# Mutating an antibody Fv against Aliarcobacter tail protein X

This site on Aliarcobacter tail protein X poses a problem of mixed chemistry. Hydrophobic groups (Y17, L23, F26, L30, V40, I41) lie among charges (D13, K14, D24, K37) and a polar loop (Q8 to T11), so a binder must cover nonpolar surface without stranding polar atoms. All structures and binding outcomes here are predicted from models of the complex, and none is measured.

Target, possibly one domain of the protein: MFKYTVTQNTTLDKVIYQFYKNLDDFKVILEANPLLKNKVILEVGDVVNLPILEKKQEVKVKRLWD

Starting Fv: VH: QVQLVQSGAEVKKPGASVKVSCKASGYTFTDMYIHWVRQAPGQRLEWMGWINPENGETRYSQKFQDRVTITRDTSTTTAYMELSSLRSEDTAVYYCALGGFFGAFGGLYIWGQGTMVTVSS VL: DIVMTQSPDSLAVSLGERATINCKSSQSLYDSKIGLNLLAWYQQKPGQPPNLLIYWADVRASGVPDRFSGSGSGTDFTLTISSLQAEDVAVYYCHQGYSETWTFGGGTKVEIK

Structure prediction before any mutation:
């Protein structure tokens, strides 16, 4: 579970898109953020919970300092 | 605080054009689409189009597509709606409004104060 | 364009009584990608811009009193004012944000009986 603290007024869908690069799991992420459900505009200091959603993403590029 | 402030009322003759401005403040300008909606006296709300202020991409209602142009200036955090070839039935209040980044909220949650445009011969 | 049909066109309700407004869309507003209905409700008082009440069919916007509630899914939606107050006299609009081109319902005028 990652957490992001808002630094400028924005919207939840923008934060989700910036982190995940898509909105495919929007509802799951909304459920992880019940305090934000009614806040169309996120304000400075709001905390966004960003759950880890990659179900079989354990493939890592092995990079020794690449 | 998030705010949209529109330019003042306009009186136009048929065949002219009008350009209404919408100054945004209190949020990151490129994070939210700006929509334009009009309302003729005693009539329903009519959606005109949106702009993505990040890249300038627009979509217009089929009704207005050949007469409306929506633009933005990111340096002044201002959006503009221009309606050409005005007719008397274009007499209305014109609003700008904010709808999220990708429209995932499906709604318009901050509205400008409205700009009355009167088209009279 | 998605056609939005509201009923009734007007409604007179006694103070403290329930007001119910219906909205029907010409196609489903459920977005399977985000798992939500892209239906909103607005209140508009004379001489003022519209004010967002409900989005995602049933979520109250911040600052909206608890007496306002939304319900429904797909093509059939309802706005309910559980106990009408004097300040609730207004025109109410439903609105779809599902397609690239957005549309409003025809409005419902709510009055005190």
């Amino acid at each position: 579970m990652f957490k992001y603290t808002v630094t400028q007024n924005t919207t939840l869908d923008k934060v989700i898109y910036q982190f995940y690069k898509n909105l495919d799991d929007f509802k799951v992420i909304l459920e992880a953020n019940p305090l934000l459900k009614n806040k169309v505009i996120l304000e400075v200091g709001d905390v966004v919970n960003l759950p880890i959603l990659e179900k079989k993403q354990e493939v890592k590029v092995k990079r020794l300092w690449d | 605080q998030v705010q949209l402030v529109q330019s003042g009322a306009e009186v136009k003759k048929p065949g002219a054009s009008v350009k209404v401005s919408c100054k945004a403040s209190g949020y990151t300008f490129t994070d939210m689409y700006i929509h334009w909606v009009r309302q003729a006296p005693g009539q329903r709300l009519e959606w005109m189009g949106w702009i993505n202020p990040e890249n300038g991409e627009t979509r217009y209602s089929q009704k207005f597509q050949d007469r409306v142009t929506i633009t933005r200036d990111t340096s002044t955090t201002t959006a503009y709606m221009e309606l050409s070839s005005l007719r008397s039935e274009d007499t209305a209040v014109y609003y700008c409004a904010l709808g999220g980044f990708f429209g995932a909220f499906g709604g318009l949650y901050i509205w400008g104060q409205g700009t009355m445009v009167t088209v009279s011969s | 364009d998605i056609v939005m049909t509201q009923s009734p066109d007007s409604l007179a309700v006694s103070l403290g009584e329930r007001a119910t407004i219906n909205c029907k869309s010409s196609q489903s507003l459920y977005d399977s990608k985000i798992g939500l209905n892209l239906l909103a409700w607005y209140q508009q008082k004379p001489g003022q811009p519209p004010n967002l009440l409900i989005y995602w069919a049933d979520v109250r916007a911040s600052g909206v009193p608890d007496r306002f509630s939304g319900s429904g899914s797909g093509t059939d939606f309802t706005l309910t004012i559980s106990s009408l107050q004097a300040e609730d006299v207004a025109v109410y609009y439903c609105h779809q944000g599902y397609s690239e081109t957005w549309t409003f319902g025809g409005g419902t005028k709510v009055e005190i009986k």

H: and L: mark the binder's heavy and light chains, and target residues have no prefix. Numbering is sequential along each chain. Each round mutates the parent, the best design so far.

## Round 1: H:A104->D and L:V59->F

H:A104 packs against D13 and F26, and L:V59 against K37. In a word, the prediction for the pair is worse. No reliable pose emerges. A carboxylate beside D13 may be repelled, but the two mutations cannot be separated.

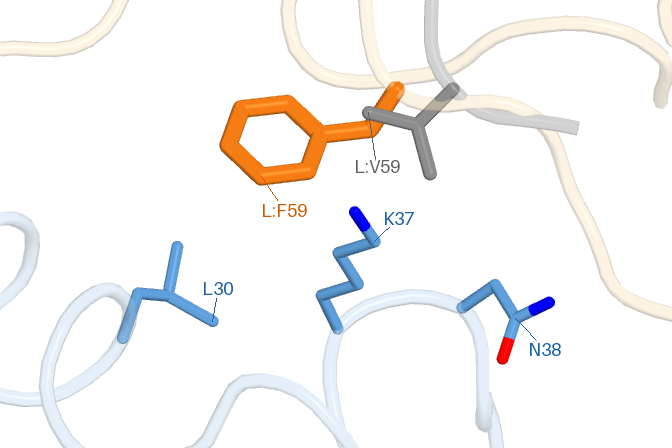
L:V59->F near L30, K37 and N38, with the old side chain gray, the new one orange and target residues blue. These views use one predicted model apiece and draw its polar contacts as dashes; the text counts only contacts that most of the models share.

## Round 2: L:V59->T

This time L:V59, the CDR-L2 residue against K37, changes alone. Predicted binding holds steady versus the parent, which is kept. Threonine only grazes K37 and N38, suggesting that valine's packing contributes little.

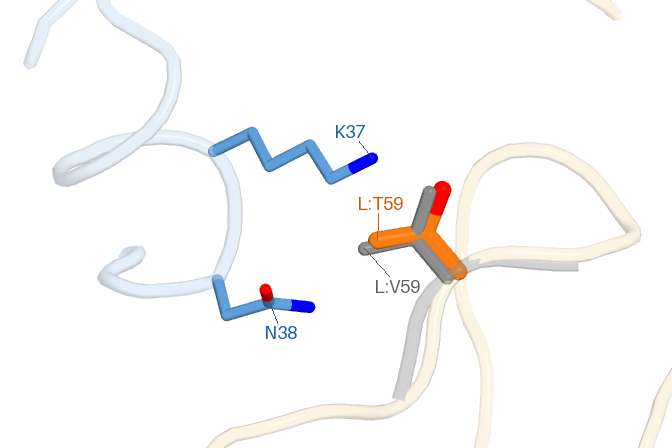
L:V59->T with K37 and N38.

## Round 3: L:R60->K

L:R60 hydrogen-bonds to N38 through its backbone. The modelled result is probably no real difference in affinity, and arginine stays. Lysine keeps the bond, as expected of a main-chain contact.

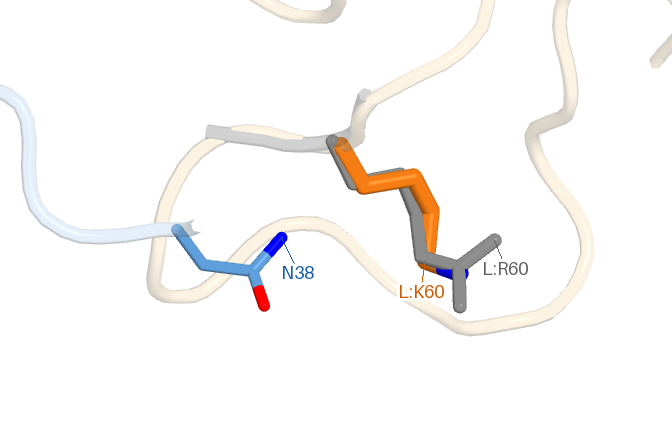
L:R60->K with N38, the old binder overlaid on the new pose.

## Round 4: H:F102->T

In CDR-H3, H:F102 packs on Y17 and L23 while its backbone bonds to D13. The prediction is, in short, far worse. The variant has no dependable pose. A short, beta-branched side chain may fail to reach L23 or may disturb the loop.

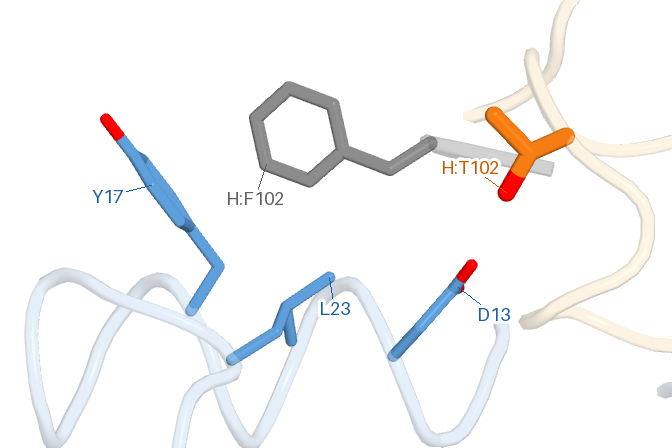
H:F102->T with D13, Y17 and L23, the variant overlaid on the parent's pose.

## Round 5: L:R60->H

Histidine replaces L:R60, whose contact is the backbone bond to N38. Computed binding is level with the parent, which stands. The bond persists again, so the side chain appears to matter little.

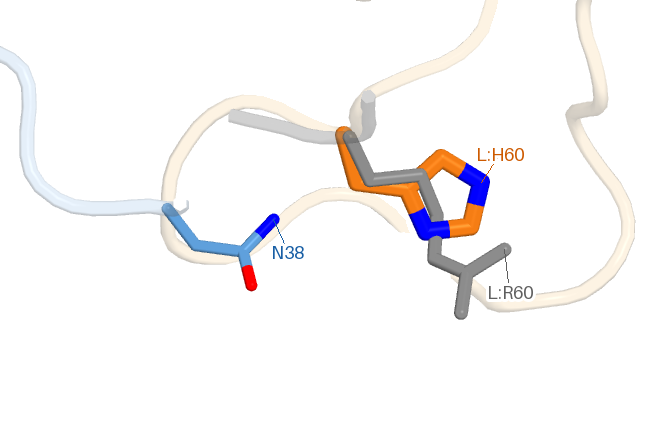
L:R60->H with N38.

## Round 6: H:D31->Q and L:G35->W

H:D31, in CDR-H1, hydrogen-bonds to T10 and forms a salt bridge with K14, while L:G35 only brushes K27. The models point to a loss in affinity. They settle on no clear pose. Either the missing charge or an indole in place of glycine could be responsible.

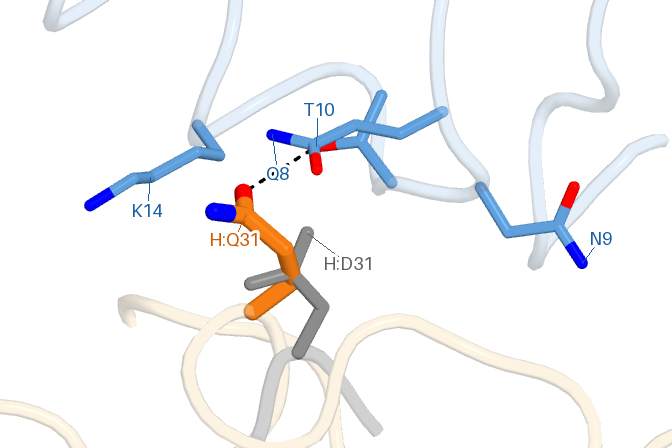
H:D31->Q with Q8, N9, T10 and K14.

## Round 7: H:Y27->Q and L:K33->I

H:Y27 rests on N9, and L:K33, in CDR-L1, forms a salt bridge with D24. Summed up, the predicted outcome is worse. The pose is uncertain. Isoleucine cannot pair with D24 and glutamine lacks the ring that meets N9, so either may contribute.

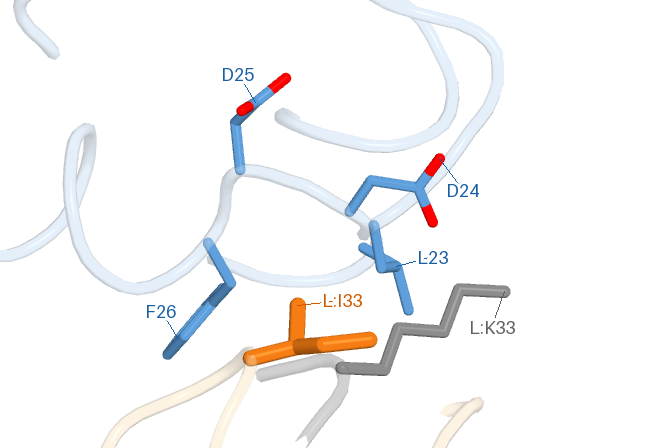
L:K33->I with L23, D24, D25 and F26.

## Round 8: H:Y109->F

H:Y109, in CDR-H3, lies against V40 and I41. Predicted binding improves, and the variant becomes the parent. Phenylalanine keeps both contacts and adds packing on T11. This largely nonpolar patch probably suits a ring with no hydroxyl to desolvate.

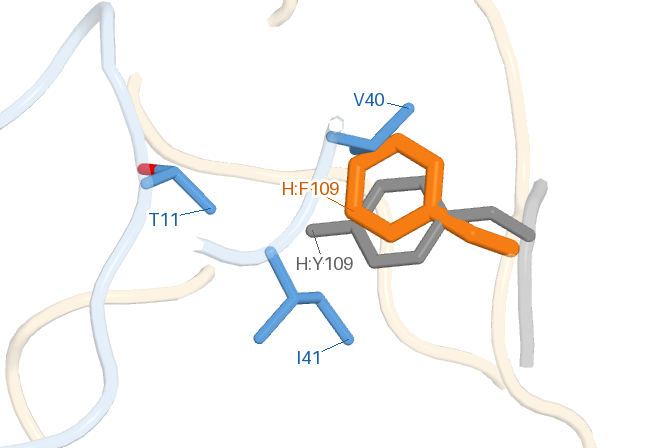
H:Y109->F with T11, V40 and I41.

## Round 9: H:D31->Y and H:G103->Y

H:D31 engages T10 and K14, whereas H:G103 scarcely meets D13. The computed result is a loss in affinity, so neither mutation is kept.

H:Y31 packs on T10 and K14 without the hydrogen bond or salt bridge. H:Y103 packs on L64 and W65 and bonds to the L64 backbone, and H:F105 reaches T11. However, H:Y27 and H:T28 lose their contacts with N9, and H:E54 loses its salt bridge to K14. The added packing apparently fails to repay these losses.

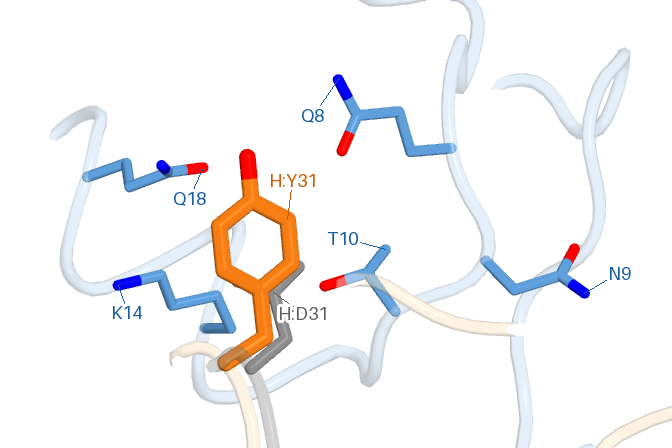
H:D31->Y with Q8, N9, T10, K14 and Q18.

## Round 10: H:G100->L

H:G100 sits in CDR-H3, in marginal contact with T11 and D13. In brief, the prediction is far worse. Leucine packs on both residues, but the pose shifts. L:I34 gains L23, while H:Y27 and H:T28 lose N9 and H:M32 loses T10. Glycine probably allows a close approach that leucine obstructs.

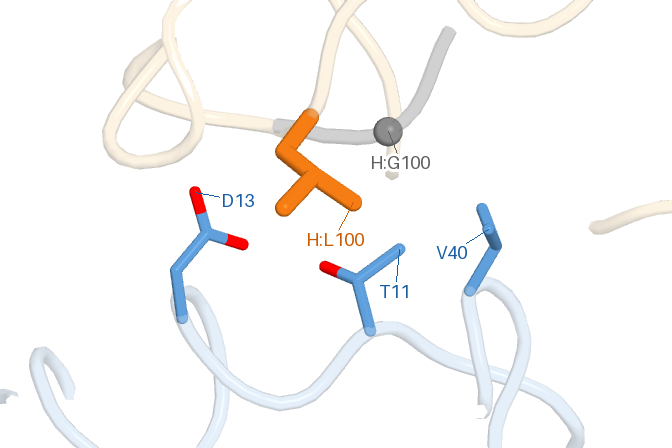
H:G100->L with T11, D13 and V40.

## Round 11: H:F109->S and L:L36->I

H:F109 covers T11, V40 and I41, and L:L36 packs on F26. Modelled binding deteriorates sharply versus the parent. No convincing pose is found. Serine would leave the hydrophobic patch uncovered, although the light-chain mutation may share the blame.

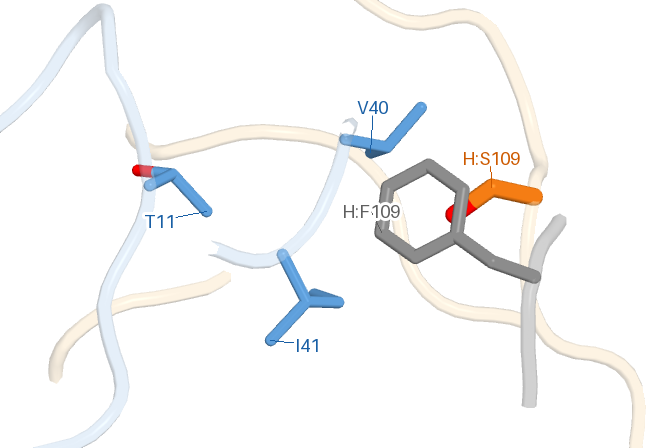
H:F109->S with T11, V40 and I41.

## Round 12: H:F101->N

H:F101 lays its ring on K14 and Y17 and bonds to D13 through its backbone. The models indicate a large loss in affinity. The pose is unresolved. Asparagine is probably too small and polar to cover the tyrosine ring and the lysine's aliphatic stem.

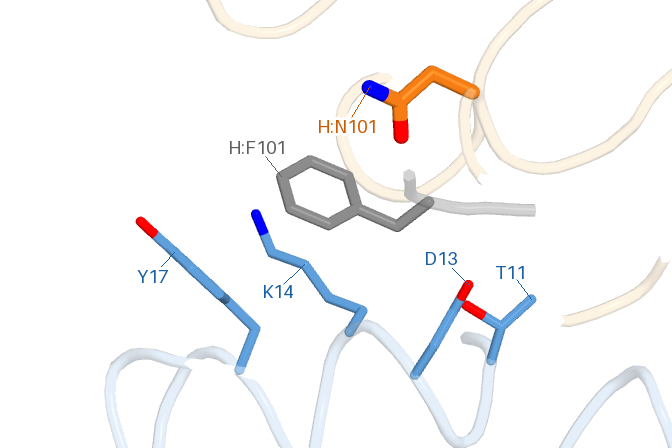
H:F101->N with T11, D13, K14 and Y17, the variant overlaid on the parent's pose.

## Round 13: H:F102->E

In the current parent, H:F102 packs on Y17 and L23. The one-word prediction is better, and the variant becomes the parent. Glutamate retains only L23, and the salt bridge from H:D31 to K14 disappears, so the contacts do not explain the gain. A ring is evidently dispensable. Unlike threonine, glutamate may be long enough to touch L23 while keeping its polar end solvated.

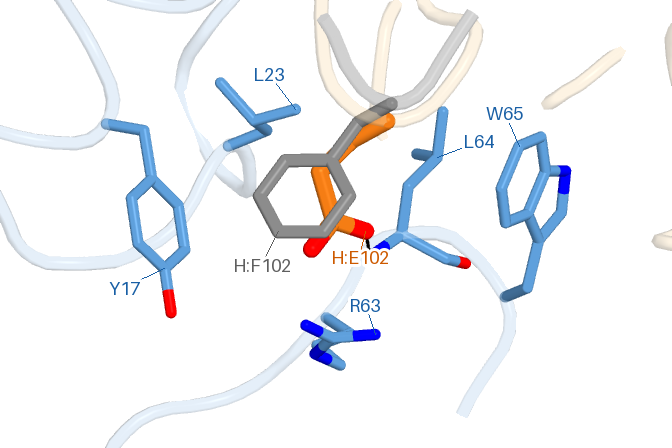
H:F102->E with Y17, L23, R63, L64 and W65.

## Round 14: H:F101->W

Tryptophan replaces H:F101, the ring against K14 and Y17. Predicted binding holds steady, and the parent is unchanged. The indole preserves the earlier contacts and also packs on D13, while H:D31 regains its salt bridge. Either aromatic seems to provide enough cover.

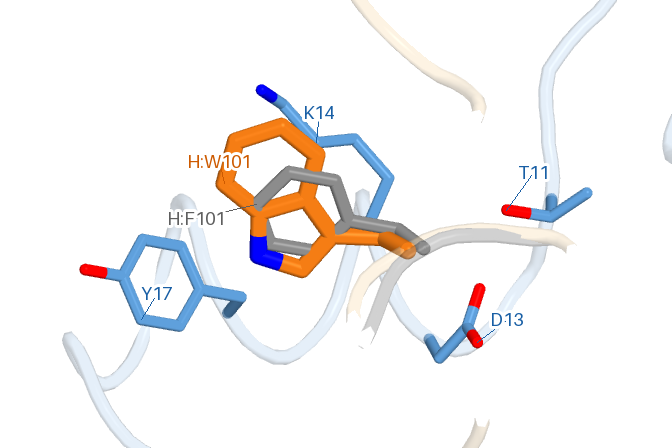
H:F101->W with T11, D13, K14 and Y17.

## Round 15: H:W50->T

H:W50, in CDR-H2, has no persistent contact with the target. There is probably no real difference in computed affinity, and tryptophan stays. Threonine makes no lasting contact either, consistent with a peripheral position. Elsewhere, H:D31 pairs with K14 and the H:E102 backbone bonds to D13, without evident benefit.

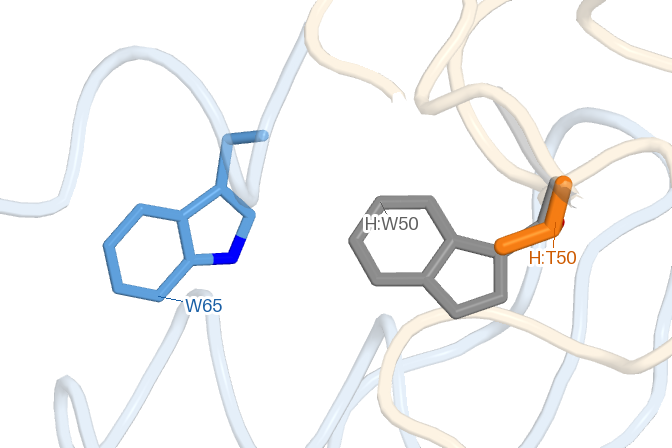
H:W50->T with W65.

## Round 16: H:D31->K

In this parent, H:D31 hydrogen-bonds to T10 and packs on K14. Put simply, the prediction is far worse. No well-defined pose results. Lysine probably meets repulsion from K14. Both earlier variants lacking this aspartate also fare worse, though each carries a second mutation.

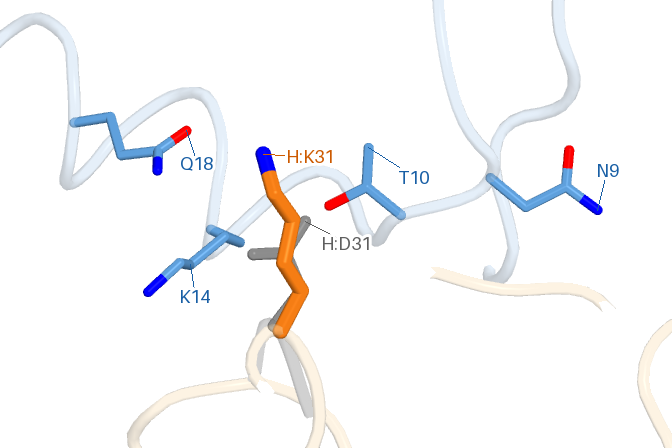
H:D31->K with N9, T10, K14 and Q18.

## Round 17: H:M32->Q and H:F101->W

H:M32, in CDR-H1, packs on T10, T11 and I41, and H:F101 on K14 and Y17. Predicted binding improves over the parent, and both mutations are kept.

H:Q32 packs on T11 and hydrogen-bonds to it, while H:W101 repeats its round 14 contacts. H:V2 gains N9, H:E102 gains Y17, and H:D31 trades its T10 bond for the K14 salt bridge. The H:T28 backbone bond to N9 and the H:E54 salt bridge are lost. Because tryptophan alone is neutral on the same parent, glutamine probably drives the gain by giving T11 a polar partner, although it may depend on the tryptophan.

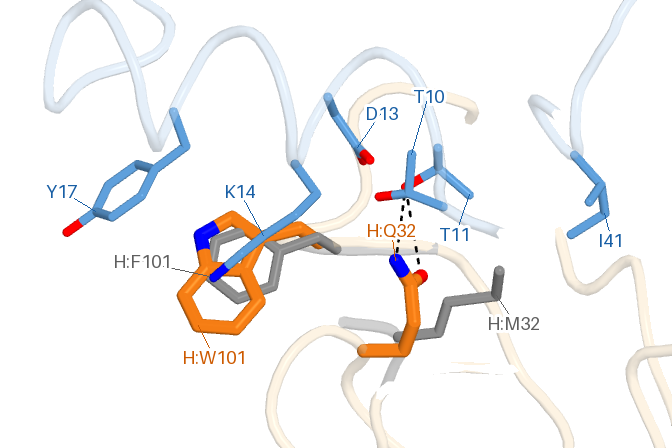
H:F101->W and H:M32->Q with T10, T11, D13, K14, Y17 and I41.

## The resulting design

The best design is that of round 17, carrying H:M32->Q, H:F101->W, H:F102->E and H:Y109->F. It is predicted to bind far better than the starting Fv, with a confidently modelled interface.

Final Fv: VH: QVQLVQSGAEVKKPGASVKVSCKASGYTFTDQYIHWVRQAPGQRLEWMGWINPENGETRYSQKFQDRVTITRDTSTTTAYMELSSLRSEDTAVYYCALGGWEGAFGGLFIWGQGTMVTVSS VL: DIVMTQSPDSLAVSLGERATINCKSSQSLYDSKIGLNLLAWYQQKPGQPPNLLIYWADVRASGVPDRFSGSGSGTDFTLTISSLQAEDVAVYYCHQGYSETWTFGGGTKVEIK

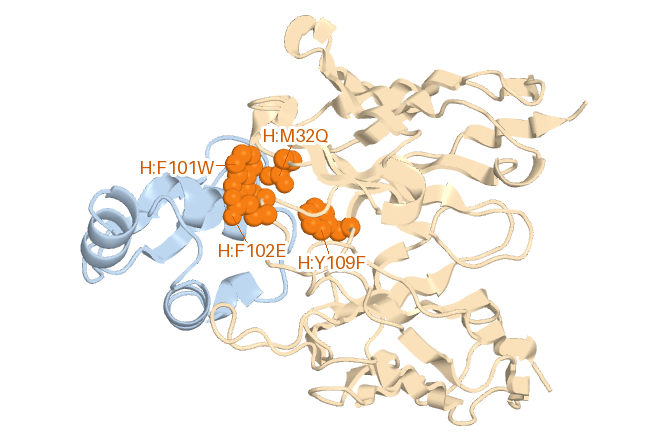
The final complex, with the target pale blue, the binder pale orange and side chains that differ from the start as orange spheres.

## What the target wants from a binder

The predictions favor aromatic cover at two places: phenylalanine or tryptophan at H:101 over K14 and Y17, and phenylalanine at H:109 over T11, V40 and I41. Around these, they favor aspartate at H:31 facing K14, glutamine at H:32 bonding to T11, glutamate at H:102 beside L23, and glycine at H:100.

H:A104, L:I34 and L:W56 cover F26, and L:K33 pairs with D24, but none is tested in isolation. The models tolerate threonine at L:59 and H:50, and lysine or histidine at L:60.

They disfavor a positive charge at H:31, bulk at H:100, asparagine at H:101 and threonine at H:102. Paired mutations also caution against an acid at H:104 or a small polar residue at H:109. Extra packing is not predicted to help when it costs the CDR-H1 contacts with the target's polar loop.